# Designing a nanobody against an archaeal acylphosphatase

The target is an acylphosphatase from the DPANN group of archaea. The site considered here combines a helix face, neighboring loops and a little strand.

Target sequence: MKSVKLIITGDVTLVGFRYFIRENAIKLNLKGYVRNIQDKVEVIFEGQEENVNKMIELCKKGPTFSKVTNVEINELNSQGFTTFEIR

Starting nanobody: QVQLQESGGGLVQAGGSLRLSCAASGRISGIIATGWFRQAPGKEREFVAAINRNKGGTNYADSVKGRFTISRDNAKNTVYLQMNSLKPEDTAVYYCAALTLNKSGGLLLYWGQGTQVTVSS

Here is the predicted structure of the unmutated complex.
Amino acid sequence: MKSVKLIITGDVTLVGFRYFIRENAIKLNLKGYVRNIQDKVEVIFEGQEENVNKMIELCKKGPTFSKVTNVEINELNSQGFTTFEIR
Amino acid sequence: QVQLQESGGGLVQAGGSLRLSCAASGRISGIIATGWFRQAPGKEREFVAAINRNKGGTNYADSVKGRFTISRDNAKNTVYLQMNSLKPEDTAVYYCAALTLNKSGGLLLYWGQGTQVTVSS
């Protein structure tokens, strides 16, 4: 069980990034949430370590409309999420 | 199921302006954002600008900020790219793209056929 918070910086809002993250979280059985914070994307997700690492790599790439310039990664204690939500 | 038709490309002198249009038809209710990419000969397609369909928020590549303006007319299902202060480096085929959200929450990306913009020095 691994839990992380990412702050994704770049041209990352209003380009479907939150939906991109939710779609992949469902596929990877990860729980948490994603939201826009001003011009950045904040996402917290947790699950099996291999799948958490895969999701981190997906977020570094981002969806087609995005341009990711930085990803800040912070490990967290397990939060106990049961769903993945767009906030 | 979404068709995109670009128009407004052409030949223009450096420092000039062009306005591109992208008209969407078909199953347009799922579109969440529309934008422009461009591809110069021998280069990969690069992001130019995008606009959120409902909230109108915009996003621009650094290379075009301050010169290009993306806008929308939702009643006509059309997105515009006003390109001012054009440079030879802006020469490319410009593609309209629409990001859609299907009923299952999946993302689909639709592309137009492209319109040529040529900026002569």
């Amino acid at each position: 069980m691994k839990s992380v918070k990412l702050i994704i910086t770049g041209d990352v809002t209003l380009v479907g990034f939150r939906y991109f993250i939710r779609e992949n979280a469902i596929k990877l059985n990860l729980k948490g949430y994603v939201r826009n914070i001003q011009d950045k994307v904040e996402v917290i997700f947790e699950g099996q370590e291999e799948n958490v690492n895969k999701m981190i790599e997906l977020c570094k790439k981002g969806p087609t409309f995005s341009k990711v310039t930085n990803v800040e990664i912070n490990e967290l204690n397990s939060q106990g999420f049961t769903t993945f939500e767009i906030r | 199921q979404v068709q995109l038709q670009e128009s407004g490309g052409g030949l223009v002198q450096a420092g000039g302006s062009l306005r591109l249009s992208c008209a969407a038809s078909g199953r347009i209710s799922g579109i969440i954002a529309t934008g422009w990419f461009r591809q110069a000969p021998g280069k990969e397609r690069e992001f130019v600008a995008a606009i959120n369909r409902n909230k109108g928020g915009t996003n621009y590549a650094d290379s075009v900020k301050g010169r290009f303006t993306i806008s929308r007319d939702n009643a006509k299902n059309t997105v515009y790219l006003q390109m001012n202060s054009l440079k030879p480096e802006d020469t490319a085929v410009y593609y309209c793209a629409a990001l859609t959200l299907n009923k299952s929450g999946g993302l689909l990306l639709y592309w137009g056929q492209g319109t040529q913009v040529t900026v002569s020095s």

Numbering is sequential along each chain. Every structure and binding outcome below is computed, not measured. Substitutions are in the nanobody's binding loops, CDR1 to CDR3, and each variant is built on and compared with the best design so far. Initially that is the starting nanobody, which the model cannot place confidently on the target.

## I32L, L99T, G105L

What follows from a leucine in CDR1, with threonine and leucine in CDR3?

Result: The set is predicted to be neutral. Neither design docks reliably, so there are no contacts to compare, and the start is kept.

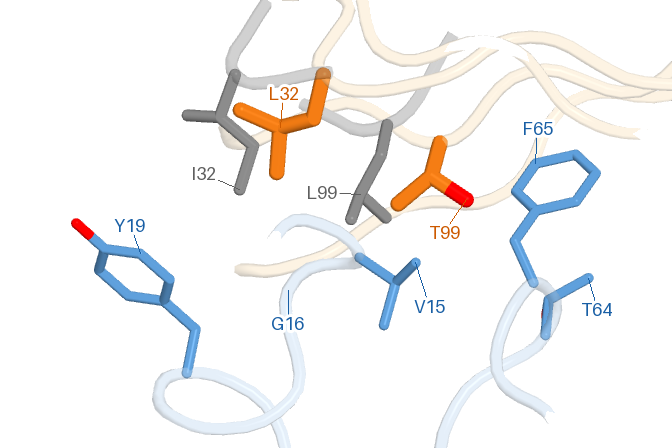
L99T and I32L with target Val15, Tyr19 and Phe65, showing old side chains in gray, new ones in orange and the target's in blue. The close-ups each come from a single predicted structure, whose polar contacts are dashed; the text goes by what most predictions agree on, which may be fewer bonds.

## I32L, R53G, G57A

What if I32L comes with two CDR2 substitutions, removing a charge and adding a methyl group?

Result: Computed binding is about unchanged. The placement remains uncertain, and the start stays.

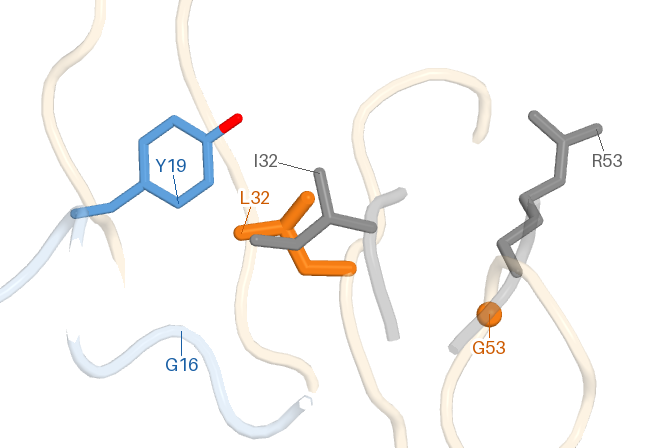
I32L and R53G with target Gly16 and Tyr19.

## N52P, G105L, G106Y

How does a CDR2 proline fare alongside large side chains replacing two CDR3 glycines?

Result: Predicted affinity is higher, and all three are carried forward. A defined complex appears: Pro52 rests on target Leu14, Tyr106 on target Glu23, and Leu105 on target Arg22, to which its backbone also hydrogen-bonds. Added surface and stiffer loops may both help.

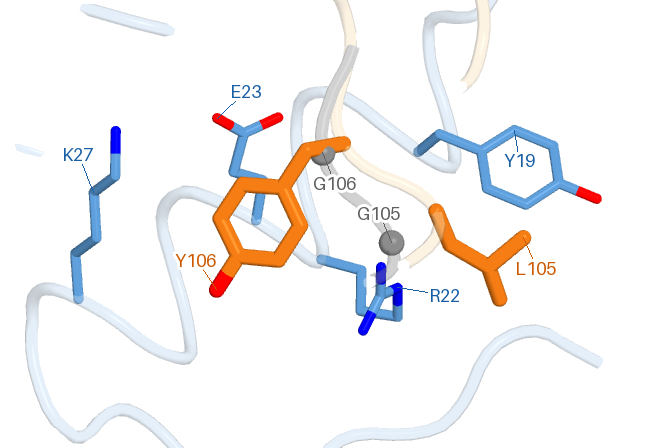
G105L and G106Y with target Tyr19, Arg22 and Glu23.

## I32E, K55M, Y106F

What happens when CDR1 gains an acid, CDR2 loses a lysine and Tyr106 loses its hydroxyl?

Result: The calculation disfavors this variant, which has no reliable placement. Ile32 only grazes target Leu14, Val15 and Gly16, but a charge may suit that nonpolar stretch poorly. Losing the hydroxyl near target Glu23 is another possible cause.

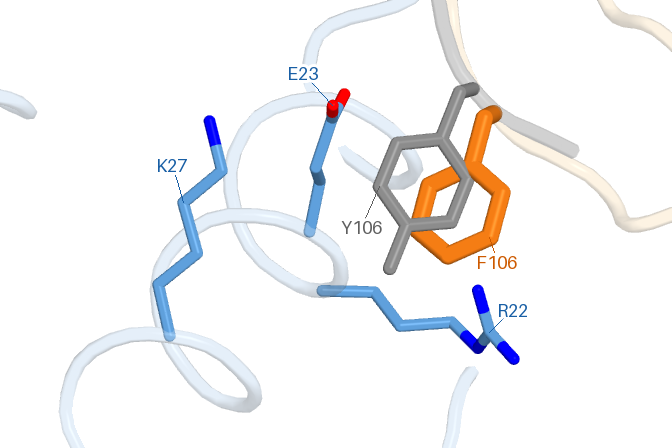
Y106F with target Arg22, Glu23 and Lys27.

## L105I, L109A

What comes of reshaping one CDR3 leucine and shortening another?

Result: Computed binding goes down sharply, and the model no longer settles on a complex. Leu105 lies against target Arg22 and Leu109 against target Thr64. Isoleucine's branch near the backbone may distort the loop, while alanine may not reach.

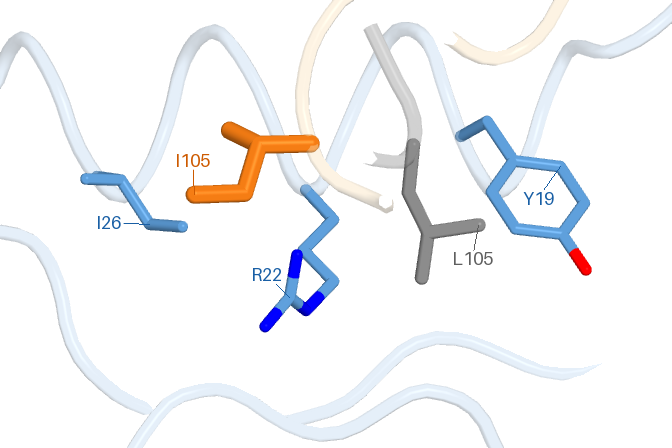
L105I with target Tyr19, Arg22 and Ile26.

## I32M, Y106K, L109S

How do methionine in CDR1 and lysine and serine in CDR3 compare?

Result: This variant is less likely to bind, by the model. Lys106 lies against target Glu23 without forming a salt bridge, and Met32 brushes only Gly16. Ser109 loses hold of target Thr64, again suggesting that this position needs some bulk.

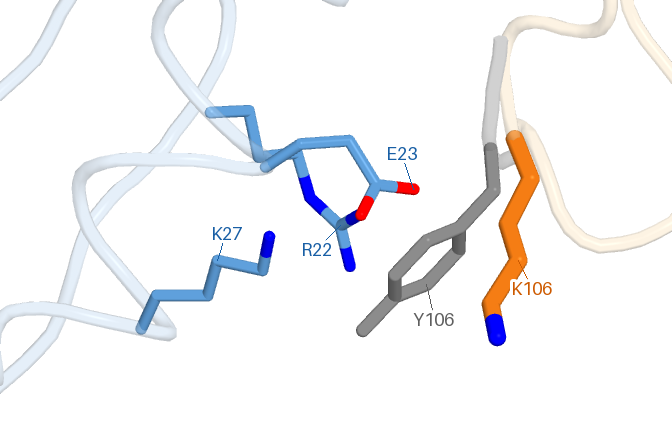
Y106K with target Arg22, Glu23 and Lys27.

## A33V, L99T

What is the effect of enlarging CDR1 position 33 while shrinking CDR3 position 99?

Result: The pair is predicted to be strongly beneficial and is adopted. Both positions meet target Phe65 before and after, so the gain may reflect a closer fit around its ring. Binder Leu107 gains packing on target Gly16, although binder Asp62 loses its salt bridge with target Lys67. L99T also appeared in a neutral variant, so it may depend on its companions.

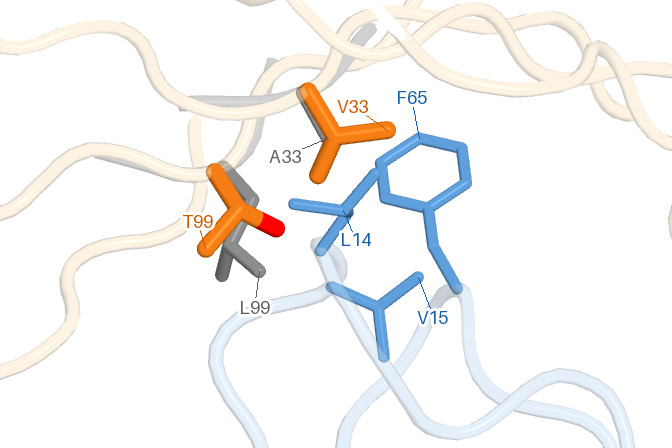
A33V and L99T with target Leu14, Val15 and Phe65.

## S104D, Y106L, L107G

What happens with aspartate, leucine and glycine at these CDR3 positions?

Result: Predicted affinity is far lower, with no dependable complex. Leu107 covers target Gly16, Tyr19 and Phe20, and its backbone hydrogen-bonds to Glu23. Glycine cannot supply that nonpolar packing, a plausible cause, though Tyr106's ring goes too.

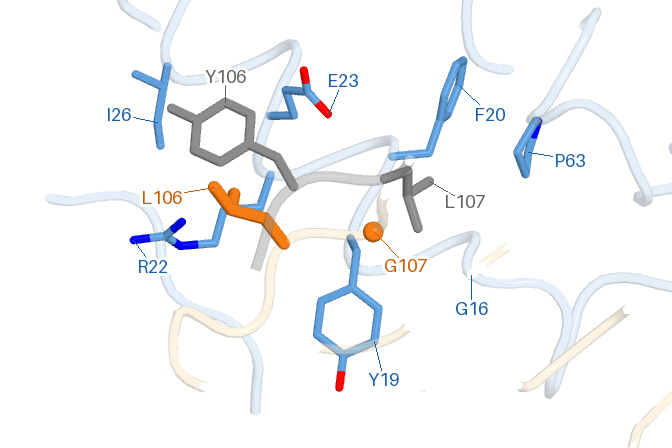
L107G and Y106L with target Gly16, Tyr19, Phe20 and Glu23.

## V33T, T99N, L107Y

How do more polar residues fare at CDR1 position 33 and CDR3 positions 99 and 107?

Result: They are strongly disfavored by the calculation, and the docking becomes uncertain. Extra polarity may suit target Phe65 poorly, and tyrosine may be too large for Leu107's place beside target Phe20.

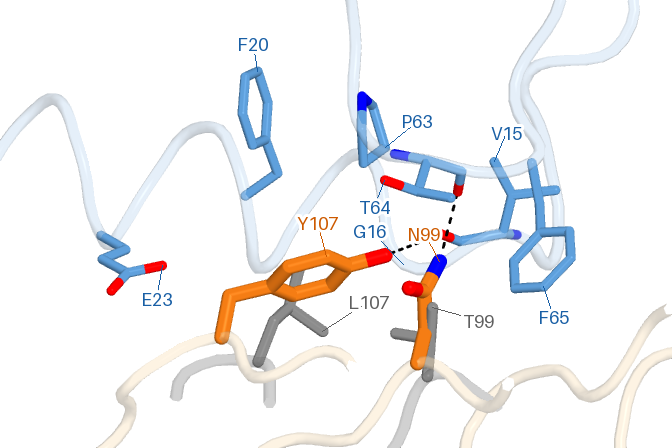
L107Y and T99N with target Gly16, Phe20 and Phe65.

## S104P, Y106F

What if CDR3 takes a proline and drops the Tyr106 hydroxyl?

Result: Computed binding goes down steeply. Phe106 still rests on target Glu23, and Pro104 loses only serine's faint contact with target Arg22. These contacts do not explain so large a drop; loop strain or the missing hydroxyl might.

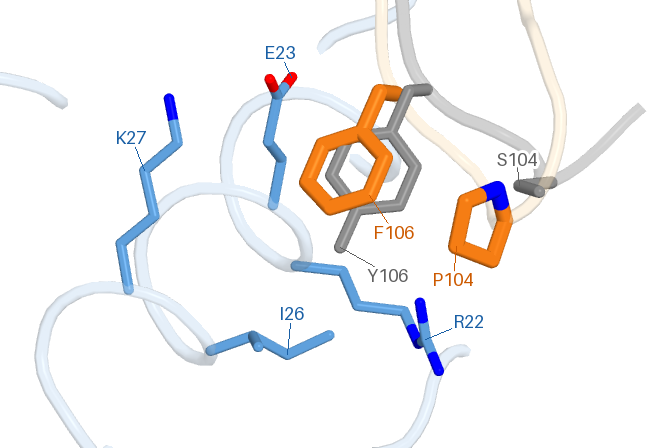
Y106F and S104P with target Arg22 and Glu23.

## I32L, Y106R

What does arginine opposite target Glu23 do, together with leucine in CDR1?

Result: The combination is predicted to be deleterious. Arg106 forms a salt bridge with Glu23, but binder Leu107 comes off target Tyr19, and Leu32 grazes only Gly16. An exposed ion pair may not repay lost packing.

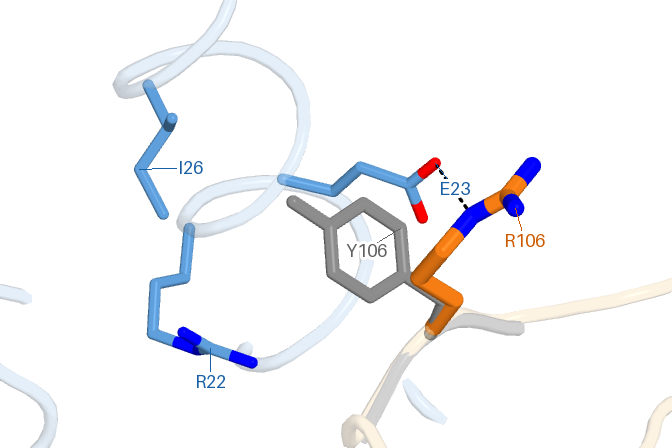
Y106R with target Arg22, Glu23 and Ile26.

## K55G, N59K, L108E

What follows when CDR2 loses one lysine and gains another, and CDR3 acquires a glutamate?

Result: This variant is more likely to bind, by the model, and becomes the best design so far. Lys59 lies against target Asp11 as asparagine did; their opposite charges may help, though no salt bridge appears. Gly55 and Glu108 have no lasting target contact. Binder Leu105 regains its backbone hydrogen bond to target Arg22, which had lapsed.

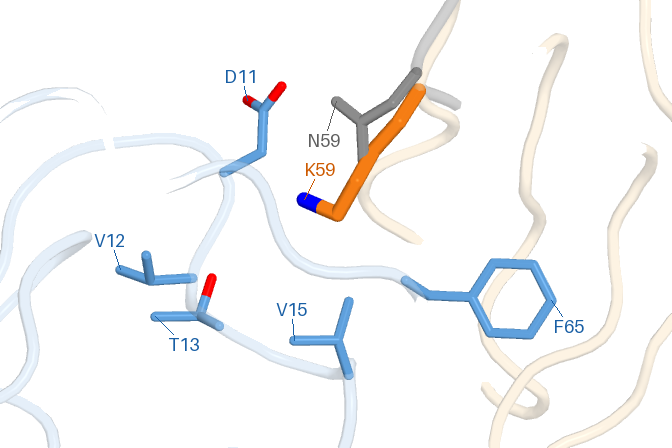
N59K with target Asp11, Val12 and Thr13.

## P52N, K59N, L105G

What happens if two CDR2 positions and one in CDR3 revert to their starting residues?

Result: Predicted affinity is lower. The asparagines keep their contacts with target Leu14 and Asp11. Gly105, however, only skims target Tyr19, which leucine covered, and loses the hydrogen bond to Arg22.

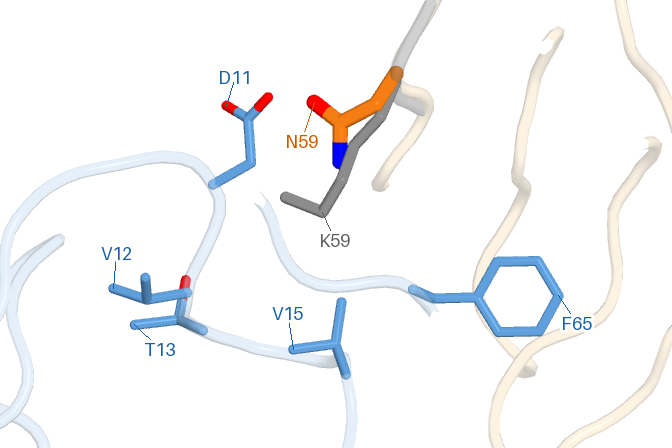
K59N with target Asp11, Thr13 and Phe65.

## A98Y, L101Y, Y106K

How does CDR3 respond to two new tyrosines and a lysine?

Result: The calculation strongly disfavors it. Tyr101 and Lys106 keep their target partners, Tyr19 and Glu23, while Tyr98 loses alanine's light touch on Phe65. Binder Ile32 and Trp111 gain contacts, but Leu105 loses target Tyr19 and Arg22, and Leu107 loses Gly16. The added bulk may displace the loop.

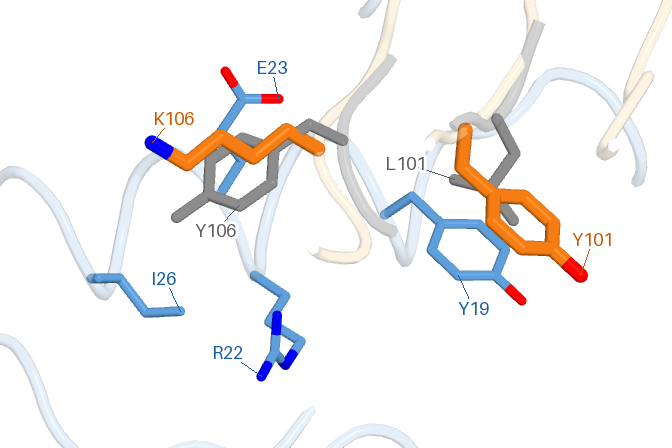
Y106K and L101Y with target Tyr19, Arg22 and Glu23.

## L105M, L107Q

What about methionine and glutamine for these two CDR3 leucines?

Result: Computed binding goes down greatly. Gln107 stays on target Tyr19 and Phe20 and adds a hydrogen bond to the Gly16 backbone. Met105 keeps target Tyr19 but loses the bond to Arg22. Stripping water from glutamine's amide may cost more than the new bond returns.

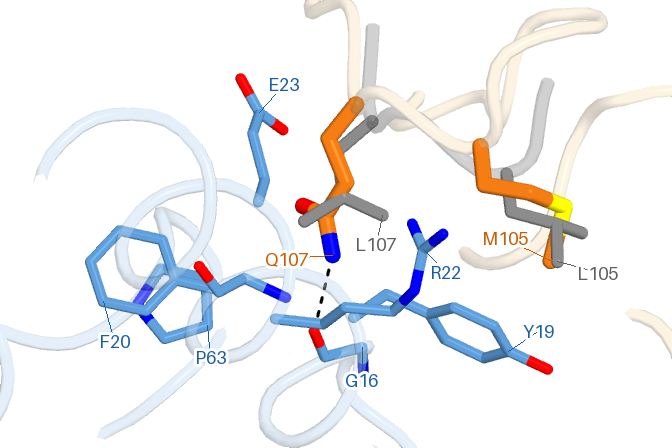
L107Q and L105M with target Gly16, Tyr19, Phe20 and Arg22.

## I32L, K59N, L105G

How do the reversions at 59 and 105 fare with Pro52 retained and leucine in CDR1?

Result: They are predicted to be deleterious. Asn59 still meets target Asp11, while Gly105 merely brushes target Tyr19 and Arg22. The recurring drop suggests that Lys59, Leu105 or both matter.

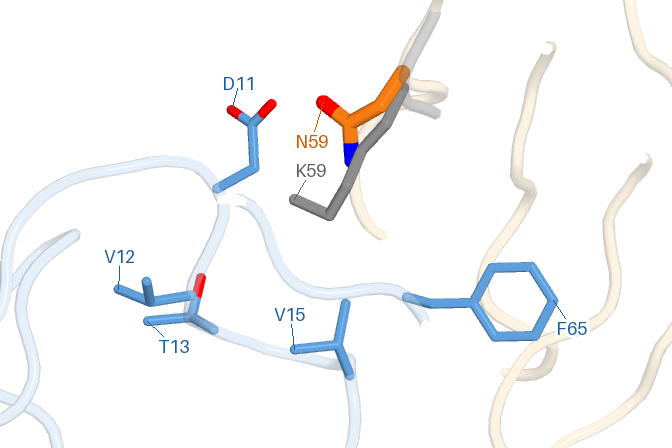
K59N with target Asp11, Val12 and Val15.

## I32V, T99F, Y106F

What do two CDR3 phenylalanines and a shorter CDR1 side chain do?

Result: The variant is far less likely to bind, by the model. Phe99 reaches target Pro63 and Thr64 as well as Phe65, but binder Ala97 loses Phe65 and Leu107 loses Gly16. The ring may crowd its neighbors, though Y106F has accompanied other declines too.

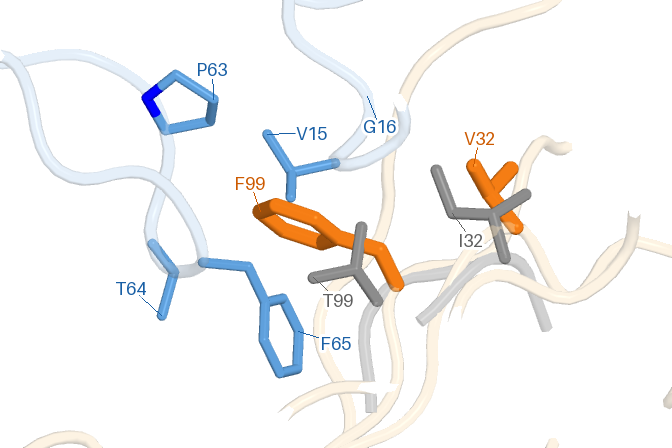
T99F and I32V with target Gly16, Pro63, Thr64 and Phe65.

## P52F, A98E, Y106H

What is the outcome of phenylalanine in CDR2 with glutamate and histidine in CDR3?

Result: Predicted affinity is lower. Phe52 adds target Val15 to its Leu14 contact, and His106 stays on target Glu23. Despite new contacts from binder Ile32 and Trp111, Phe47 and Thr99 lose target Phe65, and Leu105 loses its hydrogen bond. The nanobody seems to shift.

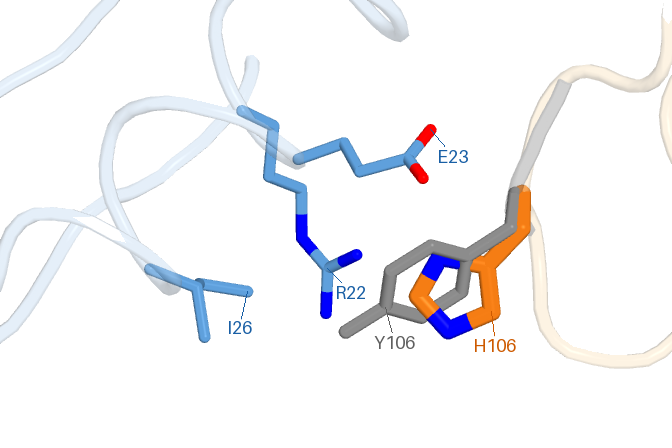
Y106H with target Arg22, Glu23 and Ile26.

## The best design

The best design carries A33V, N52P, K55G, N59K, L99T, G105L, G106Y and L108E. Its modelled interface is confident, and its predicted affinity is far higher than the start's.

Final sequence: QVQLQESGGGLVQAGGSLRLSCAASGRISGIIVTGWFRQAPGKEREFVAAIPRNGGGTKYADSVKGRFTISRDNAKNTVYLQMNSLKPEDTAVYYCAATTLNKSLYLELYWGQGTQVTVSS

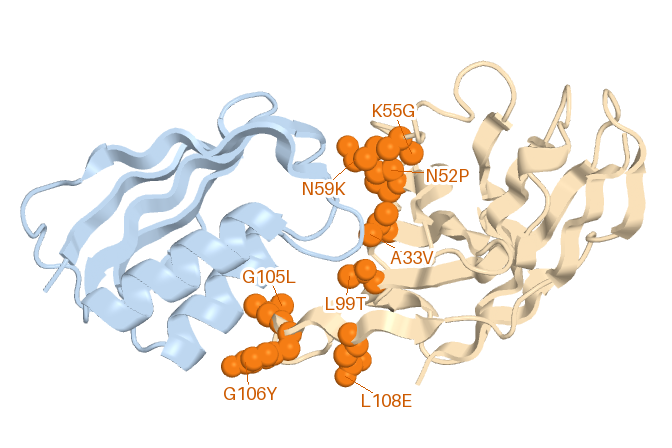
The final complex, with the target pale blue, the nanobody pale orange and substituted side chains as orange spheres.

## What this target wants

Because substitutions came in groups, preferences at single positions are inferences.

The predictions favor a close-fitting, largely nonpolar pocket around target Phe65, made from binder Val33, Ala50, Ala97 and Thr99 with framework Phe37 and Phe47. Compact, branched side chains suit positions 33 and 99. Nearby, binder Leu109 and Phe37 cover target Thr64.

On the target helix, they favor CDR3 leucines: Leu101 and Leu105 on Tyr19, and Leu107 across Gly16, Tyr19 and Phe20. The backbone at 105 and 107 hydrogen-bonds to target Arg22 and Glu23. Tyr106 lies on Glu23, and every variant replacing it is disfavored. In CDR2, the model favors proline on target Leu14 and lysine by target Asp11.

The calculations argue against bulky rings at 98 and 99, small or polar replacements for the contacting leucines, and new salt bridges or hydrogen bonds that come at the expense of nonpolar packing.